The starting design is a nanobody directed at a bacterial HTH arsR-type domain-containing protein, and it sits across the target's strands and neighbouring loops.

Target: MPLDIDEIIKALSHPVRRDMLRWLKEPEKYFVEQDHPFEIGVCAGKFDQRTGLSQSTVSVHLATLQRAGLVTSRRVGQWNFFKRNEETIQAFLDQLGDEL

Starting design: EVQLVESGGGLVQPGGSLRLSCAASGRSIRDFYMAWYRQAPGKGRELVAGIIYENMINYADSVKGRFTISRDNAKNTLYLQMNSLRPEDTAVYYCAAEDATIWRNNNDDVDYFDYWGQGTLVTVSS

In silico complex, binder last:
């Protein structure tokens, strides 16, 4: 999938979204109350708890990351789970390294 | 491959109780989203309750406070405790399972279950 560099840069411009990506890099460290395998991802409600932000605000941030391709999501029942998109993140870092 | 076998259905009077079991074999259900569905004659299947892991549980509004879903991973078994049964609870009850570790990037409102049991009949009547 081709990278949208401008969309990624926009998504990374907010500190909360950078925090979300950092937390998703080490979910065992930052979501210690989650008693389930991290292969499924992190439930959206865990971000509400960690940030102290409203559900609607968190949803906008996660959607912004997802639109940029930095996270992926999956619905299971009534829950949405999120993961880092490591392929896109690595491709973005590689392209920045080559061009700057 | 997972096989699911329901048991515990039967005839019960209104206000009575039943406990359904769903025995799974082939693989551990630890990382599965497990659910109970029911289908009354002439109607579609509807979600009754779902559970993933120990504490992520949802119930249909029509059964909240009366039914309790639970699981025992050591016995590889899903349960549905049904209390205060009503005639409208009459249906064939199905156990369903979806491997939660298989990542699907979808936005659909529809759950995708990989495995279904054969069903167990619950009849609530005088």
């Amino acid at each position: 999938m081709p990278l949208d560099i401008d969309e990624i840069i926009k998504a990374l411009s907010h500190p909360v979204r950078r925090d979300m990506l950092r937390w998703l890099k080490e979910p065992e460290k930052y979501f210690v109350e989650q008693d389930h395998p991290f292969e499924i991802g992190v439930c959206a409600g865990k971000f509400d708890q960690r940030t102290g932000l409203s559900q609607s605000t968190v949803s906008v941030h996660l959607a912004t990351l997802q639109r940029a391709g930095l996270v992926t999501s999956r619905r299971v029942g009534q829950w949405n789970f999120f993961k880092r998109n490591e392929e896109t993140i690595q491709a973005f870092l590689d392209q920045l390294g080559d061009e700057l | 491959e997972v096989q699911l076998v329901e048991s515990g259905g039967g005839l019960v009077q209104p206000g009575g109780s039943l406990r359904l079991s769903c025995a799974a074999s082939g693989r551990s259900i630890r990382d599965f989203y497990m659910a109970w569905y029911r289908q009354a004659p002439g109607k579609g299947r509807e979600l009754v309750a779902g559970i993933i892991y120990e504490n992520m549980i949802n119930y249909a509004d029509s059964v909240k406070g009366r039914f309790t879903i639970s699981r025992d991973n050591a016995k590889n078994t899903l349960y549905l405790q049904m209390n205060s049964l009503r005639p409208e609870d009459t249906a064939v009850y199905y156990c369903a399972a979806e491997d939660a570790t298989i990542w699907r990037n979808n936005n659909d409102d529809v759950d995708y279950f990989d495995y279904w049991g054969q069903g167990t009949l619950v009849t609530v009547s005088s």

All structures and binding changes here are computed, with nothing measured in a laboratory. Numbering runs sequentially along each chain and follows no antibody scheme.

In CDR1, Tyr33 rests against target Val76 and Gly77. CDR2 covers a largely nonpolar patch including target Pro37, Ile40, Trp79 and Phe81. In CDR3, Trp103 lies across the strands, Glu98 and Asp109 form salt bridges with target Arg74 and Arg75 respectively, and the loop's backbone hydrogen-bonds to Arg74.

## Opposite charges in CDR3

What happens when R104T and D111A remove opposite charges from CDR3? Predicted affinity holds steady, so the start remains the parent, the design on which the next edits are made. Binder Arg104 sits near the similarly charged target Arg74, and Asp111 grazes target Gly77. Neither replacement keeps a lasting contact, and any relief of repulsion brings no net gain.

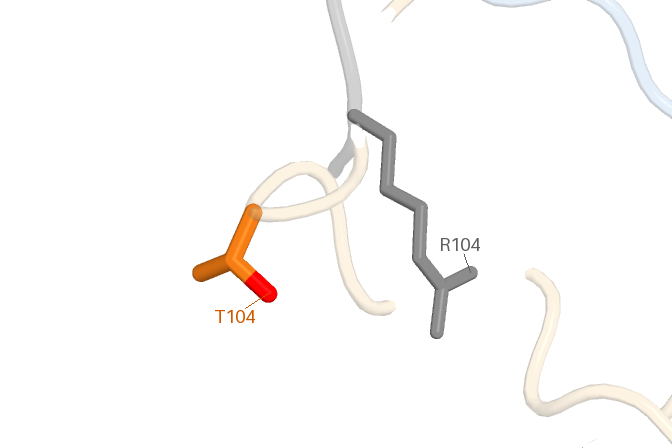
R104T, with the old binder laid onto the new pose, shows the old side chain in gray and the new in orange, with no target residue (blue in close-ups) near enough to draw. These views use one predicted model apiece and draw its polar contacts as dashes; the text goes by what most predictions agree on, which may be fewer bonds.

## Histidine and aspartate in CDR2

Do Y53H and N58D, which make CDR2 more polar, change anything? Predicted affinity stays about level. His53 trades the tyrosine's contacts with target Pro37 and Ile40 for Asp35 while keeping His36, and Asp58 stays against target Gln78 and Trp79. Binder Ile52 gains target Val76 and Phe81, so losses and gains may cancel.

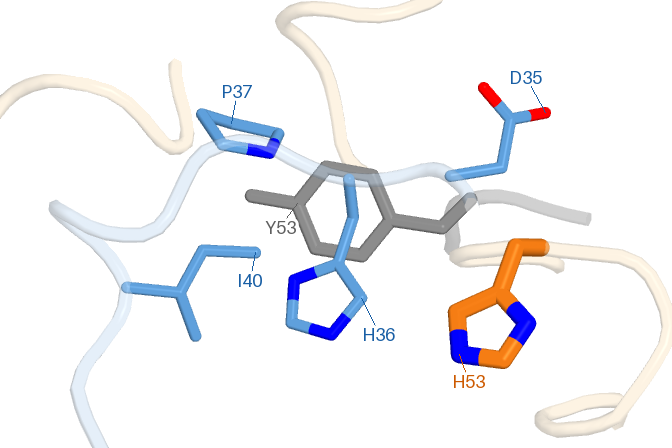
Y53H is shown with target Asp35, His36, Pro37 and Ile40.

## Valine at 56

Can one hydrophobic CDR2 residue replace another, as in M56V? Here predicted affinity falls. Met56 lies against target Cys43, Trp79 and Phe81, whereas the variant cannot be placed reliably. A short, branched valine probably lacks the reach of flexible methionine.

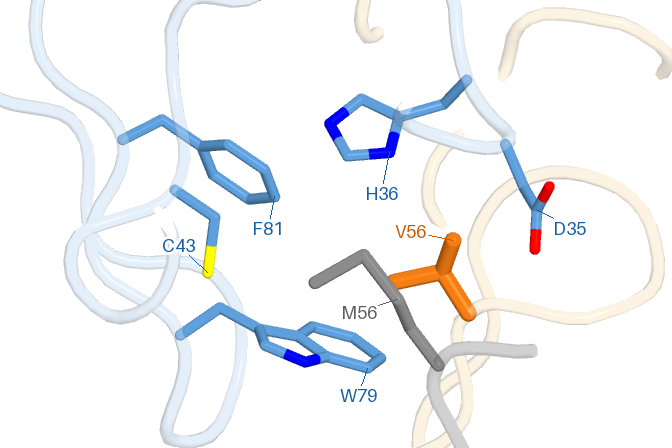
M56V is shown with target Asp35, His36, Cys43, Trp79 and Phe81.

## Rings at 58 and 104

What do N58F in CDR2 and R104H in CDR3 do together? They leave predicted affinity much as it is. Phe58 keeps target Gln78 but loses Trp79, so the added ring finds no aromatic partner. His104 only brushes target Arg74, and binder Asn55 picks up target Asp35.

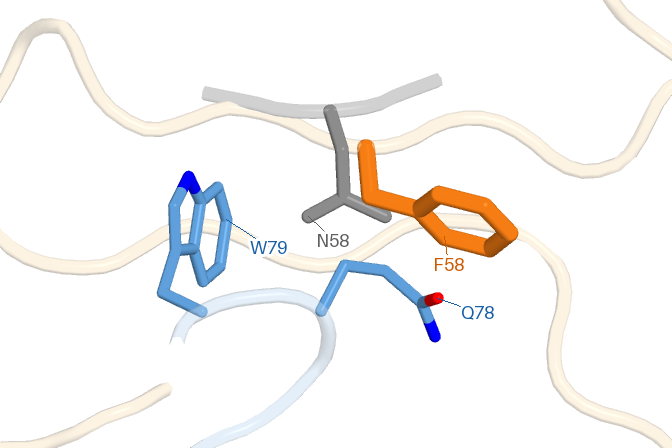
N58F appears beside target Gln78 and Trp79.

## Threonine at 102

How does CDR3 take the polar edit I102T? Predicted affinity is essentially unchanged. Both residues hydrogen-bond to target Arg74 through their backbone, which plausibly makes the side chain a secondary matter.

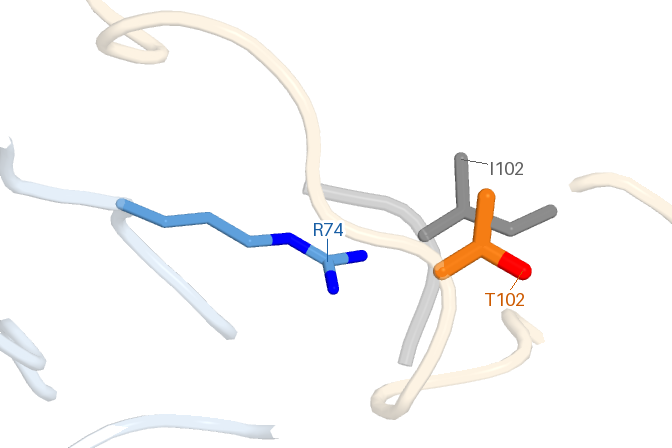
I102T appears beside target Arg74.

## Two small trims

What if Y33F removes a hydroxyl from CDR1 while I102V shortens a CDR3 side chain? Predicted affinity falls, and the variant has no dependable pose. In the parent, Tyr33 meets target Val76 and Gly77, while Ile102 bonds through its backbone. Since position 102 tolerates threonine, the lost hydroxyl is the likelier cause, though this pair cannot prove it.

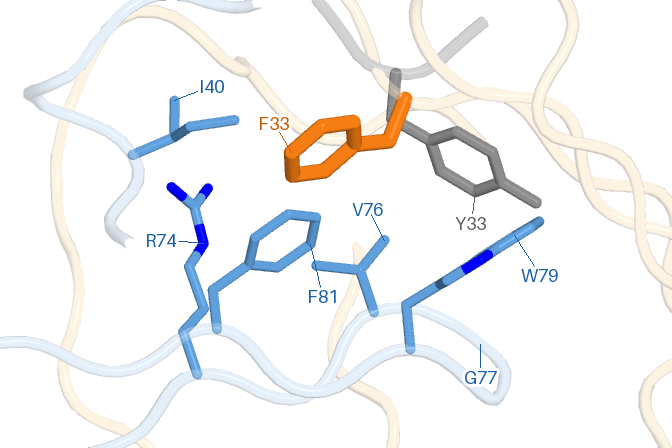
Y33F is shown with target residues including Val76, Gly77 and Trp79.

## Longer side chains at 58 and 100

How do N58E in CDR2 and A100L in CDR3 fare? Predicted affinity rises, and both edits enter the new parent. Glu58 keeps target Gln78 and Trp79, adds Gly77, and hydrogen-bonds to the backbone of Gln78, perhaps thanks to its longer reach. Leu100 meets target Val76 in place of alanine's contact with Ile40 and backbone bond to Arg74. Binder Ile52 also gains target Val76 and Phe81. Either edit, or both, could be responsible.

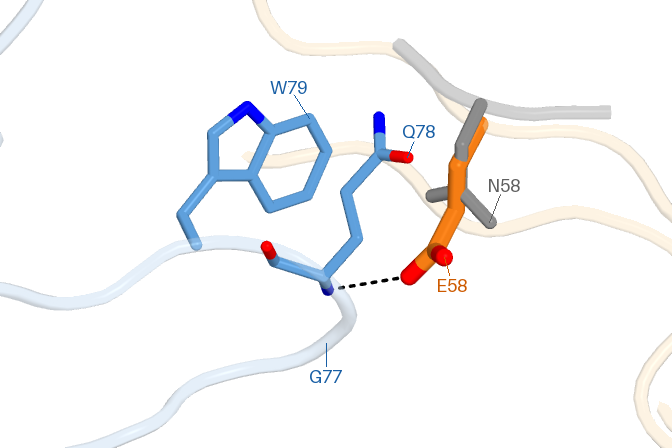
N58E is shown with target Gly77, Gln78 and Trp79.

## Exchanging rings in CDR1

Suppose CDR1 gains a ring through R30W and loses one through Y33N: what follows? Predicted affinity falls steeply, with no trustworthy placement for the binder. Arg30 has no regular target partner to lose, whereas Tyr33 covers target Val76 and Gly77. Small, polar asparagine probably cannot do the same, although the tryptophan may also contribute.

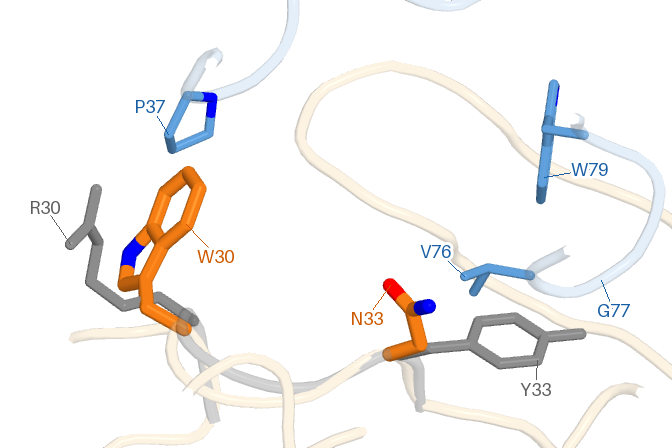
Y33N and R30W, laid onto the parent's pose, appear with target Pro37, Val76, Gly77 and Trp79.

## Asparagine with glycine

Does Y33N behave differently alongside D99G in CDR3? Again predicted affinity falls sharply, and the pose is uncertain. Asp99 bonds to target Arg74 through its backbone, which glycine might make too flexible. Still, the shared edit points toward the loss of Tyr33 as a cause in both trials.

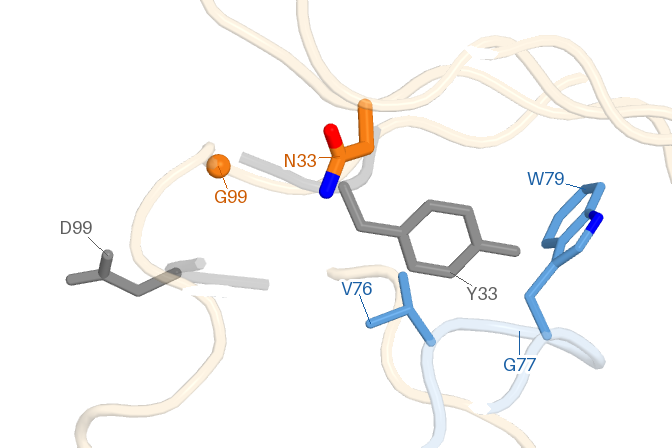
Y33N and D99G appear with target Val76, Gly77 and Trp79.

## Glutamine at 109

What comes of neutralising a CDR3 acid with D109Q? Predicted affinity hardly moves. In this parent, Asp109 only skims target Arg75, so there seems little to lose when glutamine lets go. Binder Asn106 meanwhile settles against target Arg74 and Arg75.

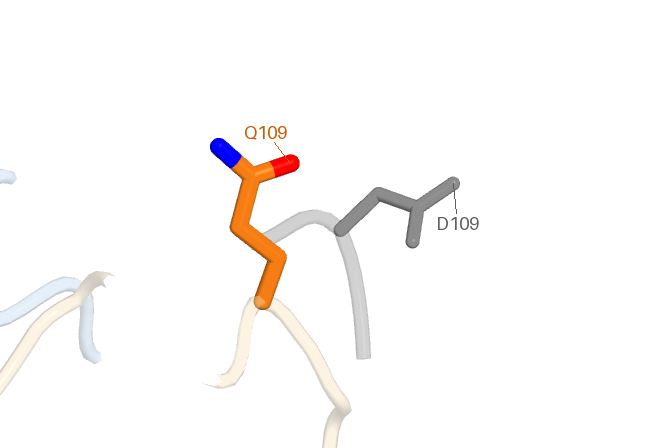
D109Q is shown with the old binder laid onto the new pose and no target residue in drawing range.

## Arginine and proline

What about N55R in CDR2 with W103P in CDR3? Predicted affinity rises, and both are carried forward. Arg55 gives up asparagine's contact with target Asp35. Trp103 spans target Ile40, Thr72, Ser73, Arg74 and Lys83, while proline merely grazes Arg74, but binder Asn105 gains a hydrogen bond to target Thr72. Proline restricts the backbone and may set the loop in a more suitable shape, though neither edit is tested alone.

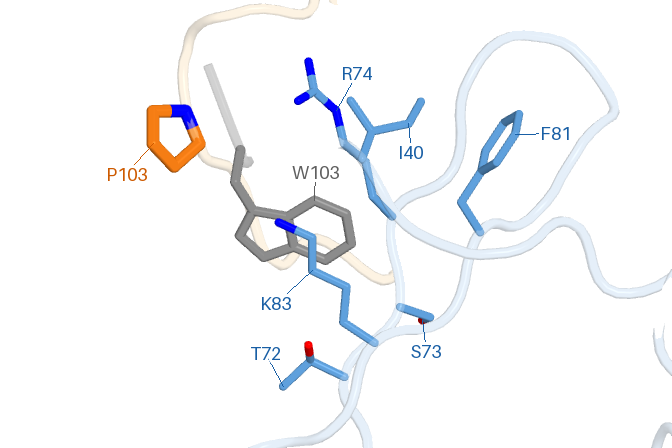
W103P is shown with target Ile40, Thr72, Ser73, Arg74, Phe81 and Lys83.

## Glutamine at 52, glutamate at 99

How does this parent respond to I52Q in CDR2 and D99E in CDR3? There is a large fall in predicted affinity, and no reliable pose emerges. Ile52 nestles among target Val76, Trp79 and Phe81, a greasy setting that should suit a polar amide poorly. Glu99 keeps the charge, but could also disturb the backbone bond to target Arg74.

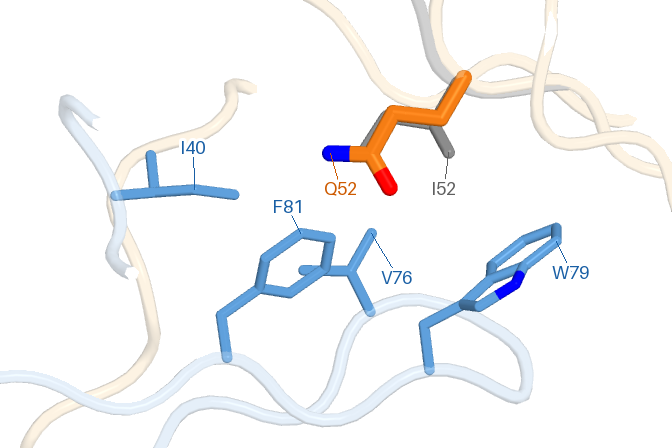
I52Q, laid onto the parent's pose, appears with target Ile40, Val76, Trp79 and Phe81.

## A shorter acid and a tyrosine

Where do E58D in CDR2 and R104Y in CDR3 lead? Predicted affinity falls. Asp58 still hydrogen-bonds to target Gln78, but loses the bond to its backbone and the contact with Gly77. Tyr104 leaves target Arg74, and binder Asn105 and Asn106 lose their bonds to target Thr72 and Ser73. The shorter acid, a shifted CDR3 or both may explain the result.

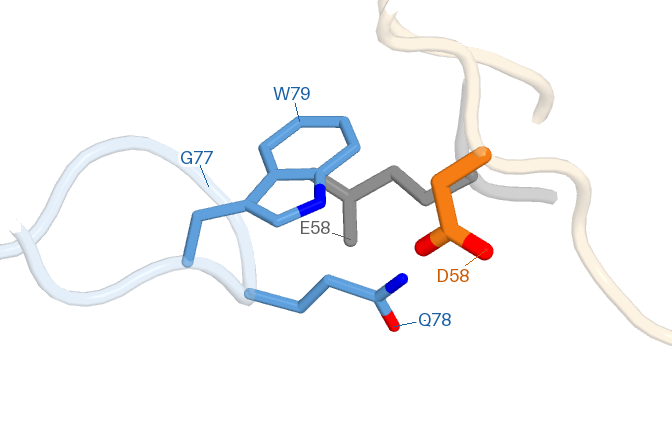
E58D is shown with target Gly77, Gln78 and Trp79.

## Valine and methionine in CDR3

Do I102V and D109M shift the balance? Predicted affinity stays about the same. Val102 retains the backbone bond to target Arg74, which supports suspecting Y33F in the earlier pairing. Met109 loses aspartate's backbone bond to target Arg75, and binder Asn105 its bond to target Thr72, at no evident net cost.

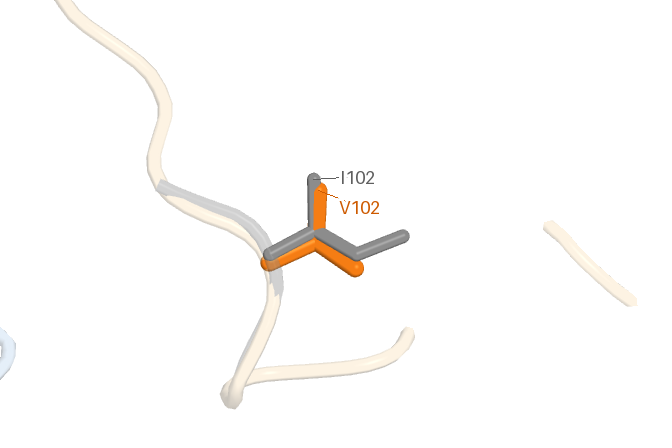
I102V is shown with no target residue near enough to draw.

## Reversing the charge at 104

What happens when I57V in CDR2 accompanies R104D in CDR3? Predicted affinity shows no clear change. Either residue at 57 only brushes target Gln78 and Trp79. Asp104 stays against target Arg74 without the like charge, but binder Asn105 and Asn106 lose their bonds to target Thr72 and Ser73, possibly offsetting any benefit.

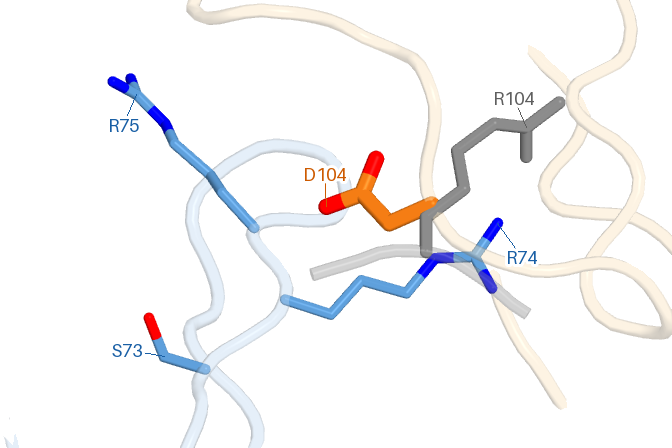
R104D appears with target Ser73, Arg74 and Arg75.

## The base of CDR3

Does F113V, near the end of CDR3, make a difference? Predicted affinity rises, and the edit joins the parent. Neither side chain has a stable target contact, so the effect appears indirect. Binder Asn106 gains hydrogen bonds to target Gln66 and the backbone of Ser73, and Asn107 meets target Arg74. The smaller residue may let the loop settle differently.

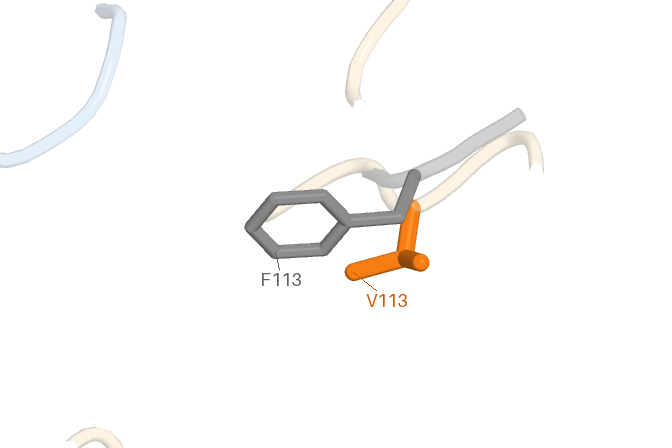
F113V is shown with no target residue in drawing range.

## Glutamine at 33

What does Y33Q do on its own in CDR1? Predicted affinity falls a long way. Gln33 keeps target Val76 but loses Gly77. The contacts just gained by binder Asn106 and Asn107 also vanish, although Asn106 finds a backbone bond with target Arg75. Tyrosine may therefore help position the whole binder.

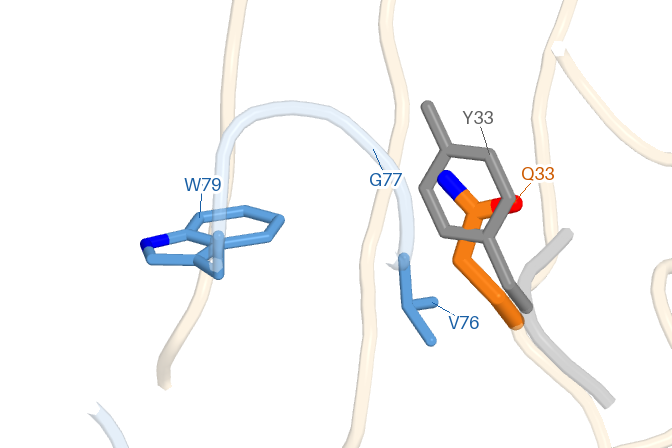
Y33Q appears with target Val76, Gly77 and Trp79.

## Smaller residues at 53 and 100

How do Y53S in CDR2 and L100V in CDR3 compare with the parent? Predicted affinity falls. Tyr53 covers target His36, Pro37, Ile40 and Phe81, while serine meets only Asp35. Val100 keeps target Ile40 and Val76 and adds Pro37, but loses the backbone bond to Arg74. Binder Asn106 and Asp108 also lose hydrogen bonds. The missing ring is a plausible cause, though the edits are not separated.

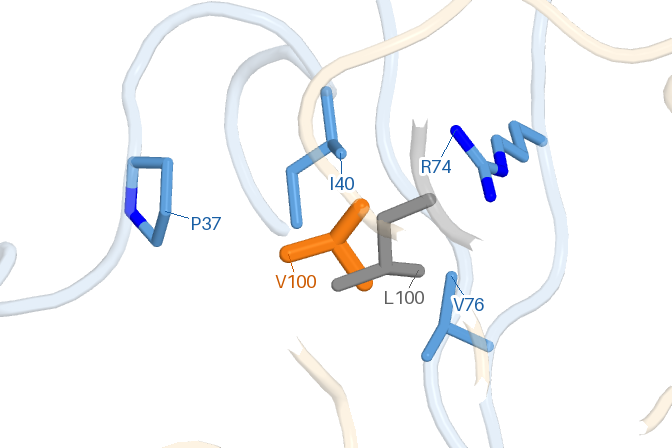
L100V is shown with target Pro37, Ile40, Arg74 and Val76.

## What this target wants

The best design of the series carries N55R, N58E, A100L, W103P and F113V. Its predicted affinity is far above the start's, and its interface is modelled with moderate confidence.

Final design: EVQLVESGGGLVQPGGSLRLSCAASGRSIRDFYMAWYRQAPGKGRELVAGIIYERMIEYADSVKGRFTISRDNAKNTLYLQMNSLRPEDTAVYYCAAEDLTIPRNNNDDVDYVDYWGQGTLVTVSS

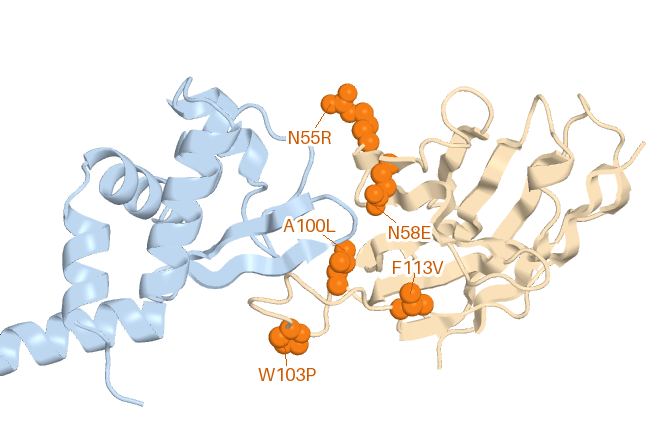
The final complex shows the target in pale blue and the binder in pale orange, with side chains that differ from the start as orange spheres.

The predictions favor tyrosine at binder position 33, against target Val76 and Gly77, since every variant replacing it fares worse. Around target Ile40, Val76, Trp79 and Phe81, they favor substantial, mostly nonpolar side chains: isoleucine at 52, a ring at 53, methionine at 56 and leucine at 100. At 58, they favor glutamate, which reaches the backbone of target Gln78. Of these positions, only 33 and 56 are tested by single edits, so the other preferences are less certain.

Along the target strand from Thr72 to Arg75, CDR3 makes many of its bonds through the backbone, supported by salt bridges from binder Glu98 and Asp111 to target Arg74 and Arg75. Loop shape seems to matter here, and the favored design has proline at 103 and valine at 113. Positions 102 and 109 tolerate the substitutions tried, while no variant removing the positive charge at 104 brings a gain.

The predictions argue against replacing Tyr33, making position 52 polar, or shortening the side chains at 53, 56 and 58.